# Fitting an antibody Fv to an anti-sigma factor antagonist

This site poses a problem of mixed chemistry. Arginines and a glutamate share a helical face with nonpolar side chains, and the neighbouring loops expose backbone carbonyls. A binder has to cover the greasy parts while giving partners to the polar groups it takes away from water.

The target is an anti-sigma factor antagonist from Streptomycetaceae, possibly a single domain of it: MTQISPSHIDPSSRATLTTARIGSVLVLRLAGELDLASGTILDEASATDASMIVFDLSRLDFCDSTGLNILLRLRLDAERRGIPVHVAAAPRQVARLLEITGAAQIFPMHDSVETAMSTLSGEQG

The starting Fv is: VH: EVKLLESGGGLVQPGGSLKLSCAASGFTFSDYWMNWVRQAPGKGLEWIGEISRDSAFINYTPSLKDKFIISRDNAKNTLYLQMIKVRSEDTALYYCVRDTPGLEALYSWGQGTLVTVSA VL: QAVVTQESALTTSPGETVTLTCRSSTGAMTRRRYVNWVQEKPDHLFTGLIGGMNNRLPGVPARFSGSLIGDKAALTITGAQTEDEAIYFCALALPFHMVFGGGTKLTVL

Modelled complex:
Amino acid sequence: MTQISPSHIDPSSRATLTTARIGSVLVLRLAGELDLASGTILDEASATDASMIVFDLSRLDFCDSTGLNILLRLRLDAERRGIPVHVAAAPRQVARLLEITGAAQIFPMHDSVETAMSTLSGEQG
Amino acid sequence: EVKLLESGGGLVQPGGSLKLSCAASGFTFSDYWMNWVRQAPGKGLEWIGEISRDSAFINYTPSLKDKFIISRDNAKNTLYLQMIKVRSEDTALYYCVRDTPGLEALYSWGQGTLVTVSA
Amino acid sequence: QAVVTQESALTTSPGETVTLTCRSSTGAMTRRRYVNWVQEKPDHLFTGLIGGMNNRLPGVPARFSGSLIGDKAALTITGAQTEDEAIYFCALALPFHMVFGGGTKLTVL
């Protein structure tokens, strides 16, 4: 049973955000173009009582260094609260940015949200 | 001078397997994403897939995903393409292509290695 | 599935300006949807010309330029030369793969 929160949409941004909670996991689905115009898109996605946050990037068409910084800021805040942040389904353009900048060493990377969630399946060591 | 030399092509029967190699020289191989592209006789180009510098990202054309395995050995400056259960439609020239980081540009190409799948 | 369409053939003369186009079935081209241009000369001699829609790659003559014209990617050769006779492919970078157009045979007479 998945509950979808209303999208947070910055009127000046080409990117959109859809949130979903799947069990103890918060899924943040980004779509469109994540850039300078998207500066407030994650403001409402404050850390909550979650076992992990997963960025679902499968619908993201573009991300530049400003967009990446938006993701990194949320990661920093969440991890200070003990909530790990994973990336799922990064498109090729985004994957290249993550790799060139070294951010792929920071985020655990997965092919899908399902795969990212499987890191919590069953027992935690 | 950038050089990409494909090898391992030849005649193979349907259902067989083949592993192609691409020897790279003239640049720091581990700094570049690498690609495989093919051209069947009388046809245009088909992108097969790509591999990141440390193999953390590997992408394939969806219809080819289960037919090919791309890998690399940075210590040997070599890119590989494993072909699985080949079919006649896999007959093509297979090209090794160096990417330009940040631009996704298919800049430097090898001369290709021919794979012929014949009953 | 995306289909990338190019003119099958174009003819020009030395000194003329010619424009090759590249259109995607899945929507309009933009600066942020990367398009690459690749030249094929005989026999199967490939080289990249343009990356990222409009960035000329090293060693590519200045007469080659990439642009966005309406909803199409375009390769323009300003002052075509006889050695520009070749097949030109565009490649559209999609979120999880890349798709080539069918190629344009350019004849320079």
């Amino acid at each position: 049973m998945t509950q979808i929160s209303p999208s947070h949409i910055d009127p000046s941004s080409r990117a959109t955000l859809t949130t979903a909670r799947i069990g103890s996991v918060l899924v943040l689905r980004l779509a469109g173009e994540l850039d300078l115009a998207s500066g407030t898109i994650l403001d409402e996605a404050s850390a909550t009582d979650a076992s992990m946050i997963v960025f679902d990037l499968s619908r993201l068409d573009f991300c530049d260094s400003t967009g990446l910084n938006i993701l990194l800021r949320l990661r920093l805040d969440a991890e200070r609260r003990g909530i790990p942040v994973h990336v799922a389904a990064a498109p090729r353009q985004v994957a290249r940015l993550l790799e060139i900048t070294g951010a792929a060493q920071i985020f655990p990377m997965h092919d899908s949200v399902e795969t990212a969630m499987s890191t919590l399946s069953g027992e935690q060591g | 001078e950038v050089k990409l030399l494909e090898s391992g092509g030849g005649l193979v029967q349907p259902g067989g397997s083949l592993k192609l190699s691409c020897a790279a020289s003239g640049f720091t191989f581990s700094d570049y994403w690498m690609n495989w592209v093919r051209q069947a006789p009388g046809k245009g180009l088909e992108w097969i897939g790509e591999i990141s510098r440390d193999s953390a990202f590997i992408n394939y054309t969806p219809s080819l995903k289960d037919k090919f395995i791309i890998s690399r050995d940075n210590a040997k400056n070599t890119l590989y393409l494993q072909m699985i259960k080949v079919r006649s439609e896999d007959t093509a020239l297979y090209y090794c292509v160096r990417d330009t980081p940040g631009l996704e540009a298919l800049y430097s190409w090898g001369q290709g290695t021919l794979v012929t799948v014949s009953a | 599935q995306a289909v990338v369409t190019q003119e099958s053939a174009l003819t020009t003369s030395p000194g003329e300006t010619v424009t090759l186009t590249c259109r995607s079935s899945t929507g309009a081209m933009t600066r942020r949807r990367y398009v690459n241009w690749v030249q094929e000369k005989p026999d199967h001699l490939f080289t990249g010309l343009i990356g990222g829609m409009n960035n000329r790659l090293p060693g590519v003559p200045a007469r080659f330029s990439g642009s966005l014209i309406g909803d199409k990617a375009a390769l323009t050769i300003t002052g075509a030369q006889t050695e520009d006779e070749a097949i030109y492919f565009c490649a559209l970078a999609l979120p999880f793969h890349m798709v080539f157009g069918g190629g344009t045979k350019l004849t320079v007479l």

All structures and outcomes here come from computational prediction, with no experiment to confirm them. Numbering is sequential along each chain. H: and L: mark the binder's heavy and light chains, and unprefixed residues belong to the target. Each trial is compared with the parent, meaning the best design so far.

## The helix face and its rim

Trial 1 combines H:E50Q, H:F57W and L:R32M. In the parent, H:E50 forms salt bridges with R92 and R96, H:F57 covers A95, A104 and M109, and L:R32 pairs with E33 and D35 while resting against F62. Predicted affinity is much lower, and the variant is dropped. It has no reliable pose to read contacts from. Removing charged partners on both chains is a plausible cause, though the larger tryptophan could also contribute.

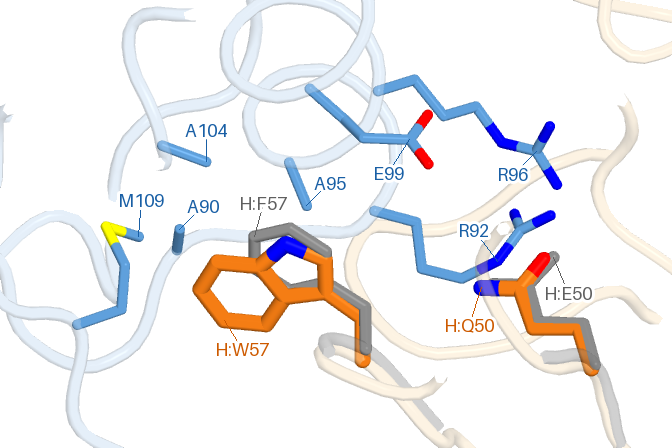
H:F57W and H:E50Q overlaid on the parent's pose near R92, A95, R96, A104 and M109, with old side chains gray, new ones orange and target residues blue. These views use one predicted model apiece and draw its polar contacts as dashes; some don't hold up in repeat predictions, and the text doesn't count them.

Trial 2 makes H:W33R, L:R32L and L:P95I. H:W33 lies against R96 and E99 and hydrogen-bonds to the latter, L:R32 has the contacts just described, and L:P95 shares a backbone hydrogen bond with R92. This variant is predicted to bind far worse and is discarded. Its placement is also uncertain. An arginine beside R96 may be repelled, but the three effects cannot be separated.

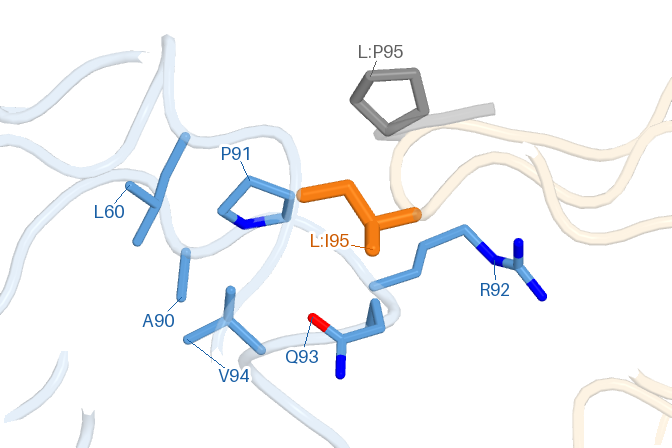
L:P95I overlaid on the parent's pose, with L60, P91, R92 and Q93 nearby.

Trial 3 is H:D54H alone, in CDR-H2, where the aspartate sits close to the like-charged E99. Predicted affinity is higher, so this becomes the parent. The histidine only grazes E99, while H:F57 gains contact with L98 and L:R32 loses its bridge to D35. The likely benefit is relief from repulsion between neighbouring carboxylates, which needs no new bond at the replaced position.

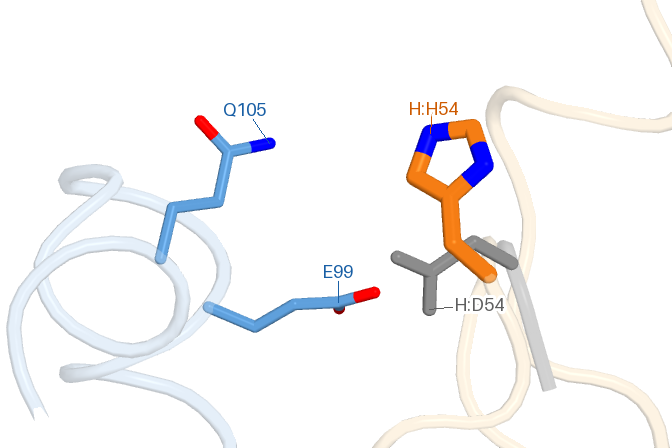
H:D54H beside target residues E99 and Q105.

## CDR-L3 and CDR-H3 around the arginines

Trial 4 pairs H:D99E with L:P95K. H:D99 bridges to R96, and L:P95 has only its backbone bond to R92. The pair is predicted to bind better, and both replacements are kept. H:E99 preserves the R96 bridge. L:K95 keeps the backbone bond, runs along P91, forms a salt bridge with D61 and hydrogen-bonds to the backbone of R59 and L60, although L:F96 loses contact with A90. An amine on a long, flexible stem suits this cluster of oxygens, but this trial alone cannot divide the credit.

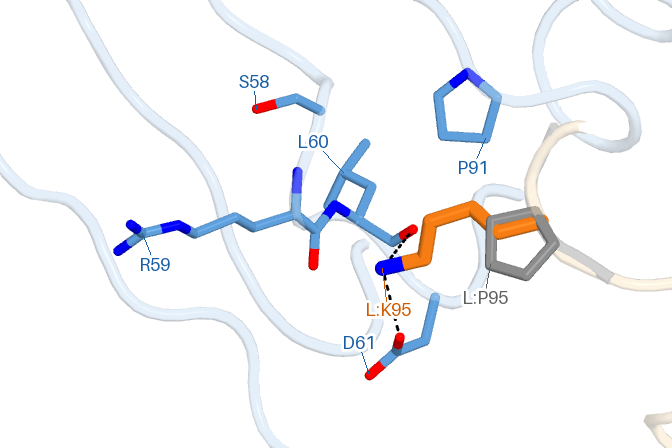
L:P95K next to S58, R59, L60, D61 and P91.

Trial 5 makes L:K95I, replacing the lysine that reaches R59, L60 and D61. Predicted affinity is far lower, and the lysine stays. Isoleucine retains the P91 contact and the backbone bond to R92 but loses the polar contacts with the loop. Those contacts therefore seem valuable, and a branched hydrocarbon may carry its own cost in such polar surroundings.

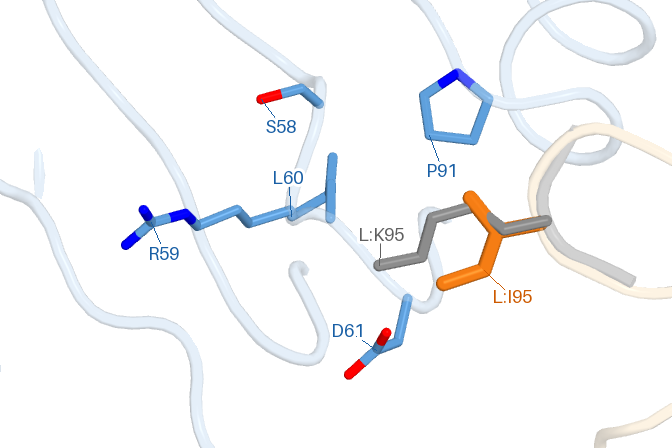
L:K95I beside the R59, L60 and D61 loop and P91.

Trial 6 combines H:E104F and L:M98E. H:E104 bridges to R92 and leans on R96, while L:M98 only brushes R92. Predicted affinity is essentially unchanged, so the parent stands. H:F104 lies against R92, Q93 and R96, and L:E98 now supplies a salt bridge to R92. L:H97 gains a backbone hydrogen bond to R92, and L:K95 loses its bond to L60. In effect, an acid moves from one chain to the other, and the gains and losses appear to cancel.

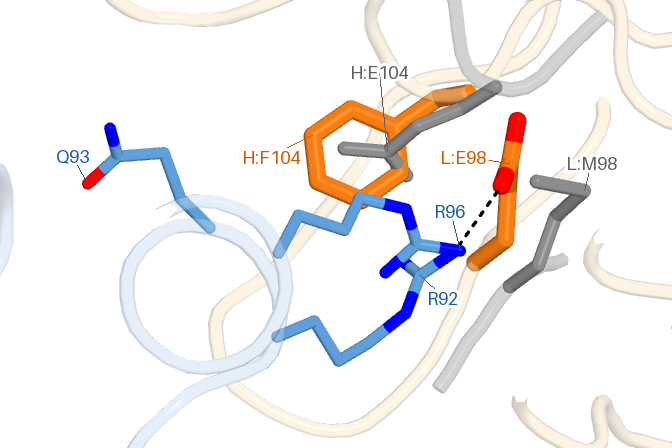
H:E104F and L:M98E around R92, Q93 and R96.

Trial 7 repeats H:E104F and L:M98E on the same parent and adds H:A56I, at a CDR-H2 alanine with no consistent target contact. With all three, predicted affinity is higher, and the trio is carried forward. H:F104 and L:E98 make the same contacts as in trial 6, and H:I56 reaches M109. Since the isoleucine is the only sequence difference between the two trials, it accounts for the gain in this setting, probably by extending the nonpolar patch beside H:F57.

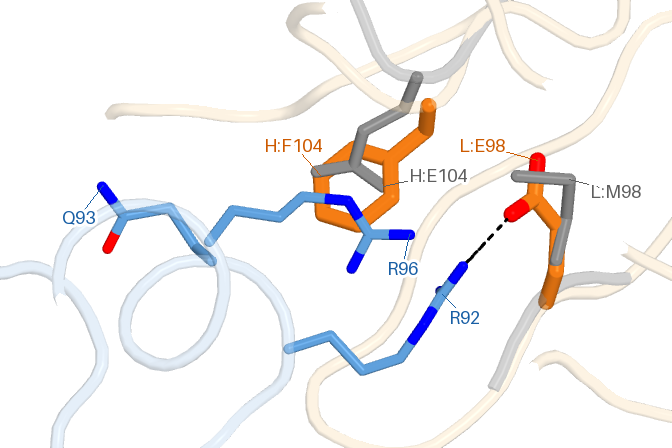
H:E104F and L:M98E with R92, Q93 and R96, in the variant that also carries H:A56I.

## The light-chain edge

Trial 8 makes L:R31K, L:Y34V and L:F96Y. L:R31 sits near the like-charged R14, L:Y34 touches Q93, and L:F96 nestles against S58, A89, A90 and P91. The variant is predicted to bind about as well as the parent and is not adopted. Neither L:K31 nor L:V34 holds a lasting contact. L:Y96 stays against A89 and P91 and hydrogen-bonds to the A89 backbone, while L:K95 swaps its R59 bond for one to S58. This edge seems tolerant, although offsetting effects could be hidden.

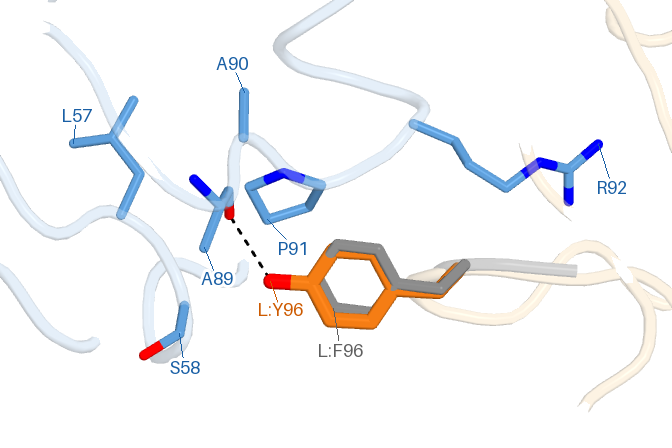
L:F96Y among S58, A89, A90 and P91.

## The charged centre and its flanks

Trial 9 introduces H:E50W, H:E99Y and L:H97Y. H:E50 bridges to both R92 and R96, H:E99 bridges to R96, and L:H97 has its backbone bond to R92. Predicted affinity is lower, so none is kept. H:W50 lies against R92, but neither tyrosine stays in touch with the target, and H:W33 and H:R53 each lose some contact with the target's E99. Aromatic rings can stack on arginine but cannot neutralize it, so the missing acids are the likely cause.

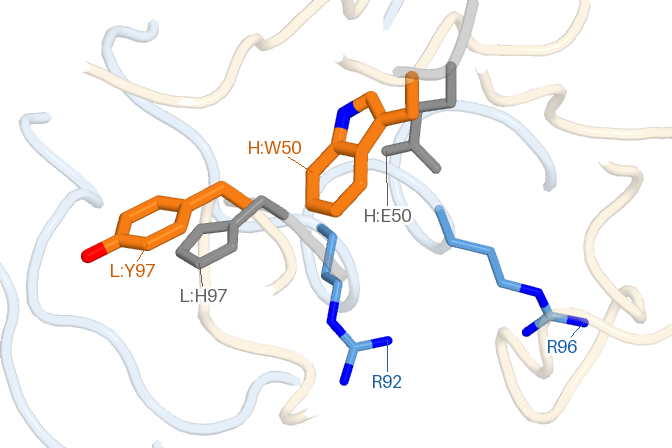
H:E50W and L:H97Y near R92 and R96.

Trial 10 combines H:R53A with the reversions H:E99D and L:K95P. H:R53 holds the target's E99 through a salt bridge, hydrogen bonds and close contact, H:E99 pairs with R96, and L:K95 engages the D61 loop. The result is predicted to bind worse, and the parent is retained. H:D99 still bridges to R96, but H:A53 and L:P95 keep only backbone bonds. New hydrogen bonds from H:S52 and H:H54 to the target's E99 apparently do not make up for losing both basic side chains.

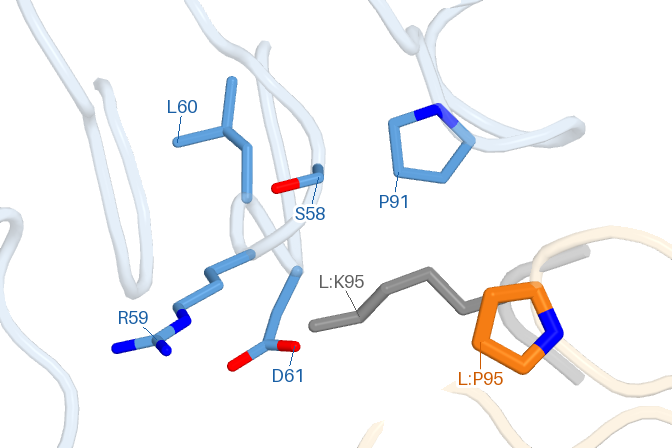
L:K95P beside S58, R59, L60, D61 and P91.

Trial 11 makes H:I56A and L:E98A, at the residues that touch M109 and bridge to R92, respectively. Predicted affinity is lower here, and the variant is set aside. H:A56 falls short of M109, and L:A98 hardly reaches R92. H:F57 also loses A104, and H:F104 loses Q93. This agrees with the value of isoleucine in trial 7, though the lost salt bridge may share the blame.

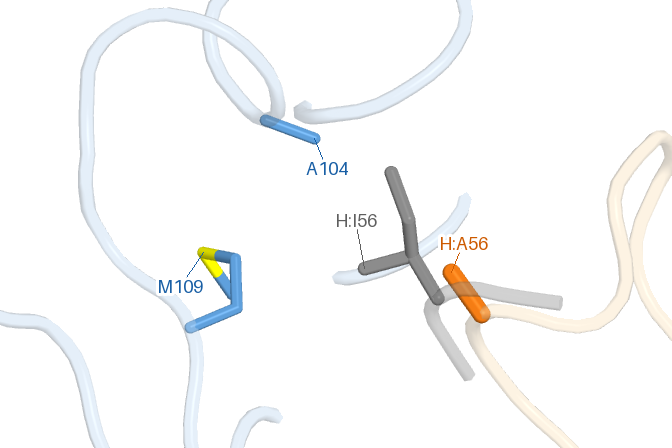
H:I56A near A104 and M109.

Trial 12 brings together H:E99W, L:R31G and L:L94P. H:E99 pairs with R96, L:R31 lies near R14, and the backbone of L:L94 hydrogen-bonds to R92. The combination is predicted to bind much worse and is rejected. No dependable pose emerges. Besides the loss of an acid, proline could distort the stretch of CDR-L3 that holds R92, and glycine could loosen CDR-L1.

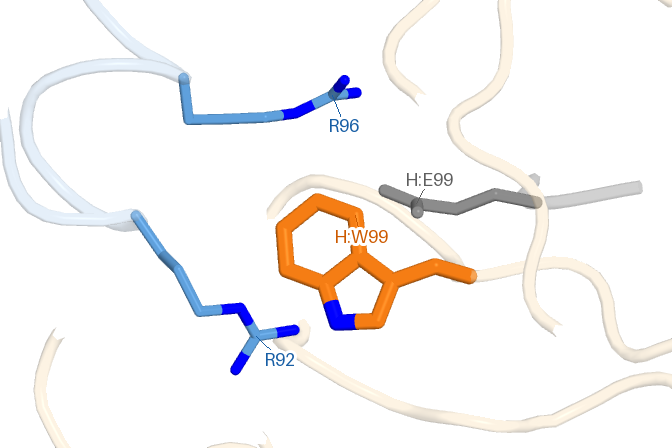
H:E99W with target residues R92 and R96.

Trial 13 makes H:E50V, H:R53K and L:L94M. These replace an acid shared by R92 and R96, the arginine holding the target's E99, and the leucine whose backbone binds R92. Predicted affinity is much lower, leaving the parent in place. H:V50 and L:M94 only skim R92. H:K53 still touches the target's E99 but has no salt bridge or hydrogen bond to it, so keeping the charge does not preserve the geometry. The simultaneous loss of polar contacts to R92, R96 and E99 probably explains the size of the drop.

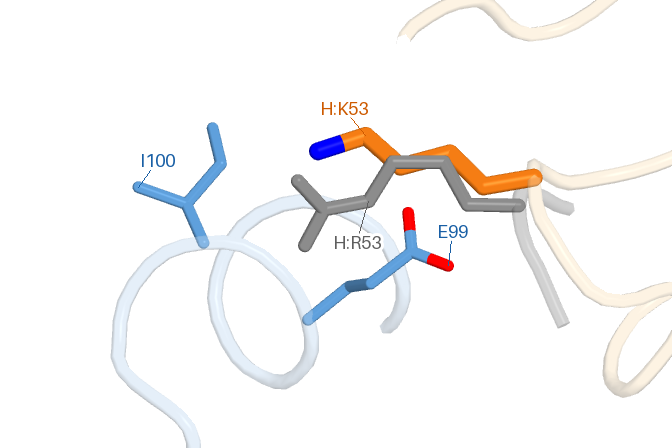
H:R53K beside target residues E99 and I100.

Trial 14 pairs H:W33M with L:F96M. H:W33 spans A95, R96 and E99 and hydrogen-bonds to E99, while L:F96 fits against S58 and A89 to P91. The double replacement is predicted to bind far worse and is not kept. H:M33 holds on to R96 alone, and L:M96 makes only glancing contacts. H:I56 also loses M109, and H:F57 loses A104. Methionine is nonpolar but lacks a broad, rigid face, which suggests that ring shape matters at one or both positions.

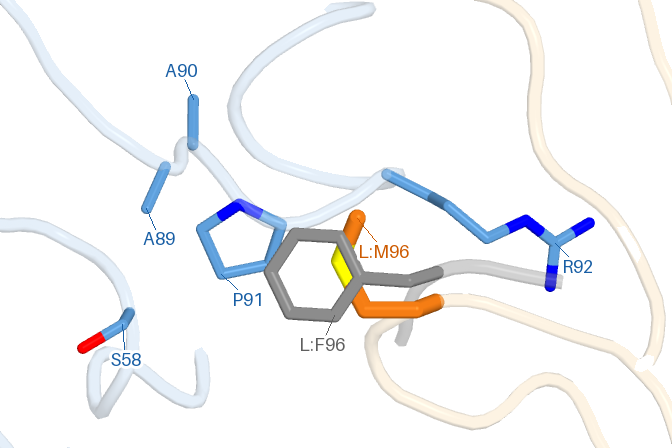
L:F96M near S58, A89, A90, P91 and R92.

Trial 15 is H:E99W alone, replacing the CDR-H3 partner of R96. Predicted affinity is lower, and the glutamate stays. The tryptophan rests against R96 without a salt bridge, and H:F104 loses contact with R92 and Q93. The ring probably both sacrifices charge pairing and disturbs its neighbour. The drop is smaller than in trial 12, implying that the light-chain replacements there added to the damage.

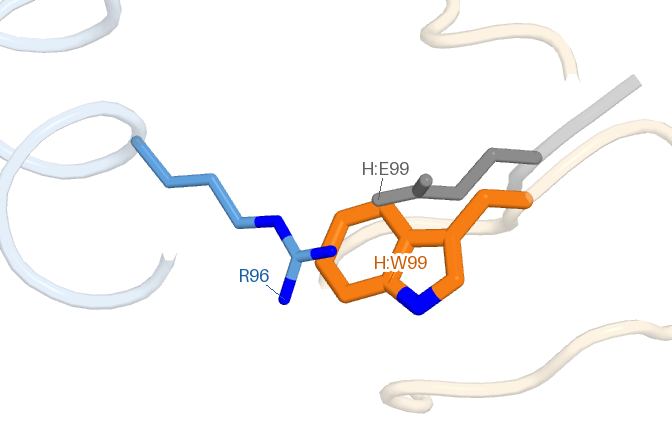
H:E99W beside R96.

## The whole interface

The best design is the one from trial 7, which is predicted to bind far better than the start and has a confidently modelled interface. It carries H:D54H, H:A56I, H:D99E, H:E104F, L:P95K and L:M98E.

Its sequence is: VH: EVKLLESGGGLVQPGGSLKLSCAASGFTFSDYWMNWVRQAPGKGLEWIGEISRHSIFINYTPSLKDKFIISRDNAKNTLYLQMIKVRSEDTALYYCVRETPGLFALYSWGQGTLVTVSA VL: QAVVTQESALTTSPGETVTLTCRSSTGAMTRRRYVNWVQEKPDHLFTGLIGGMNNRLPGVPARFSGSLIGDKAALTITGAQTEDEAIYFCALALKFHEVFGGGTKLTVL

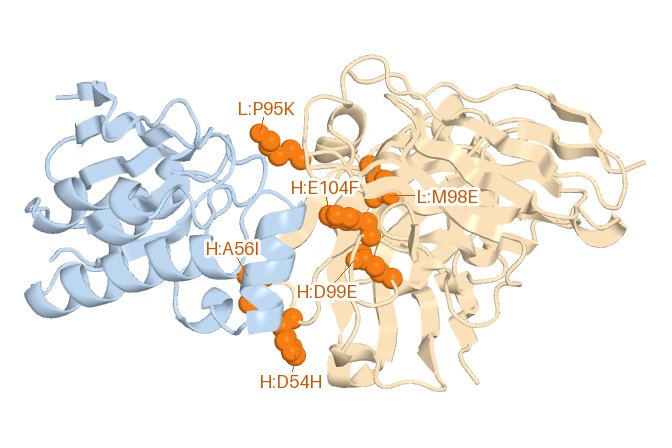
The final complex, with the target pale blue, the binder pale orange and side chains that differ from the start as orange spheres.

The predictions favor acids around R92 and R96: glutamate at H:50 and an acid at H:99, with L:E98 pairing with R92 when H:104 is phenylalanine. They favor basic partners for the acids on either side, namely H:R53 for the target's E99 and L:K95 for D61 and the adjoining backbone. Nonpolar coverage comes from H:I56 and H:F57 near M109 and from the rings of H:W33 and L:F96, where tyrosine also appears tolerable at L:96. The clearest evidence concerns H:54, H:56, H:99 and L:95, since the other positions changed only in groups.

The same predictions argue against aspartate at H:54, isoleucine in place of L:K95, and trading the acids at H:50 and H:99 for uncharged side chains. They also disfavor swapping both H:W33 and L:F96 for methionine and, more tentatively, disturbing the CDR-L3 backbone that holds R92.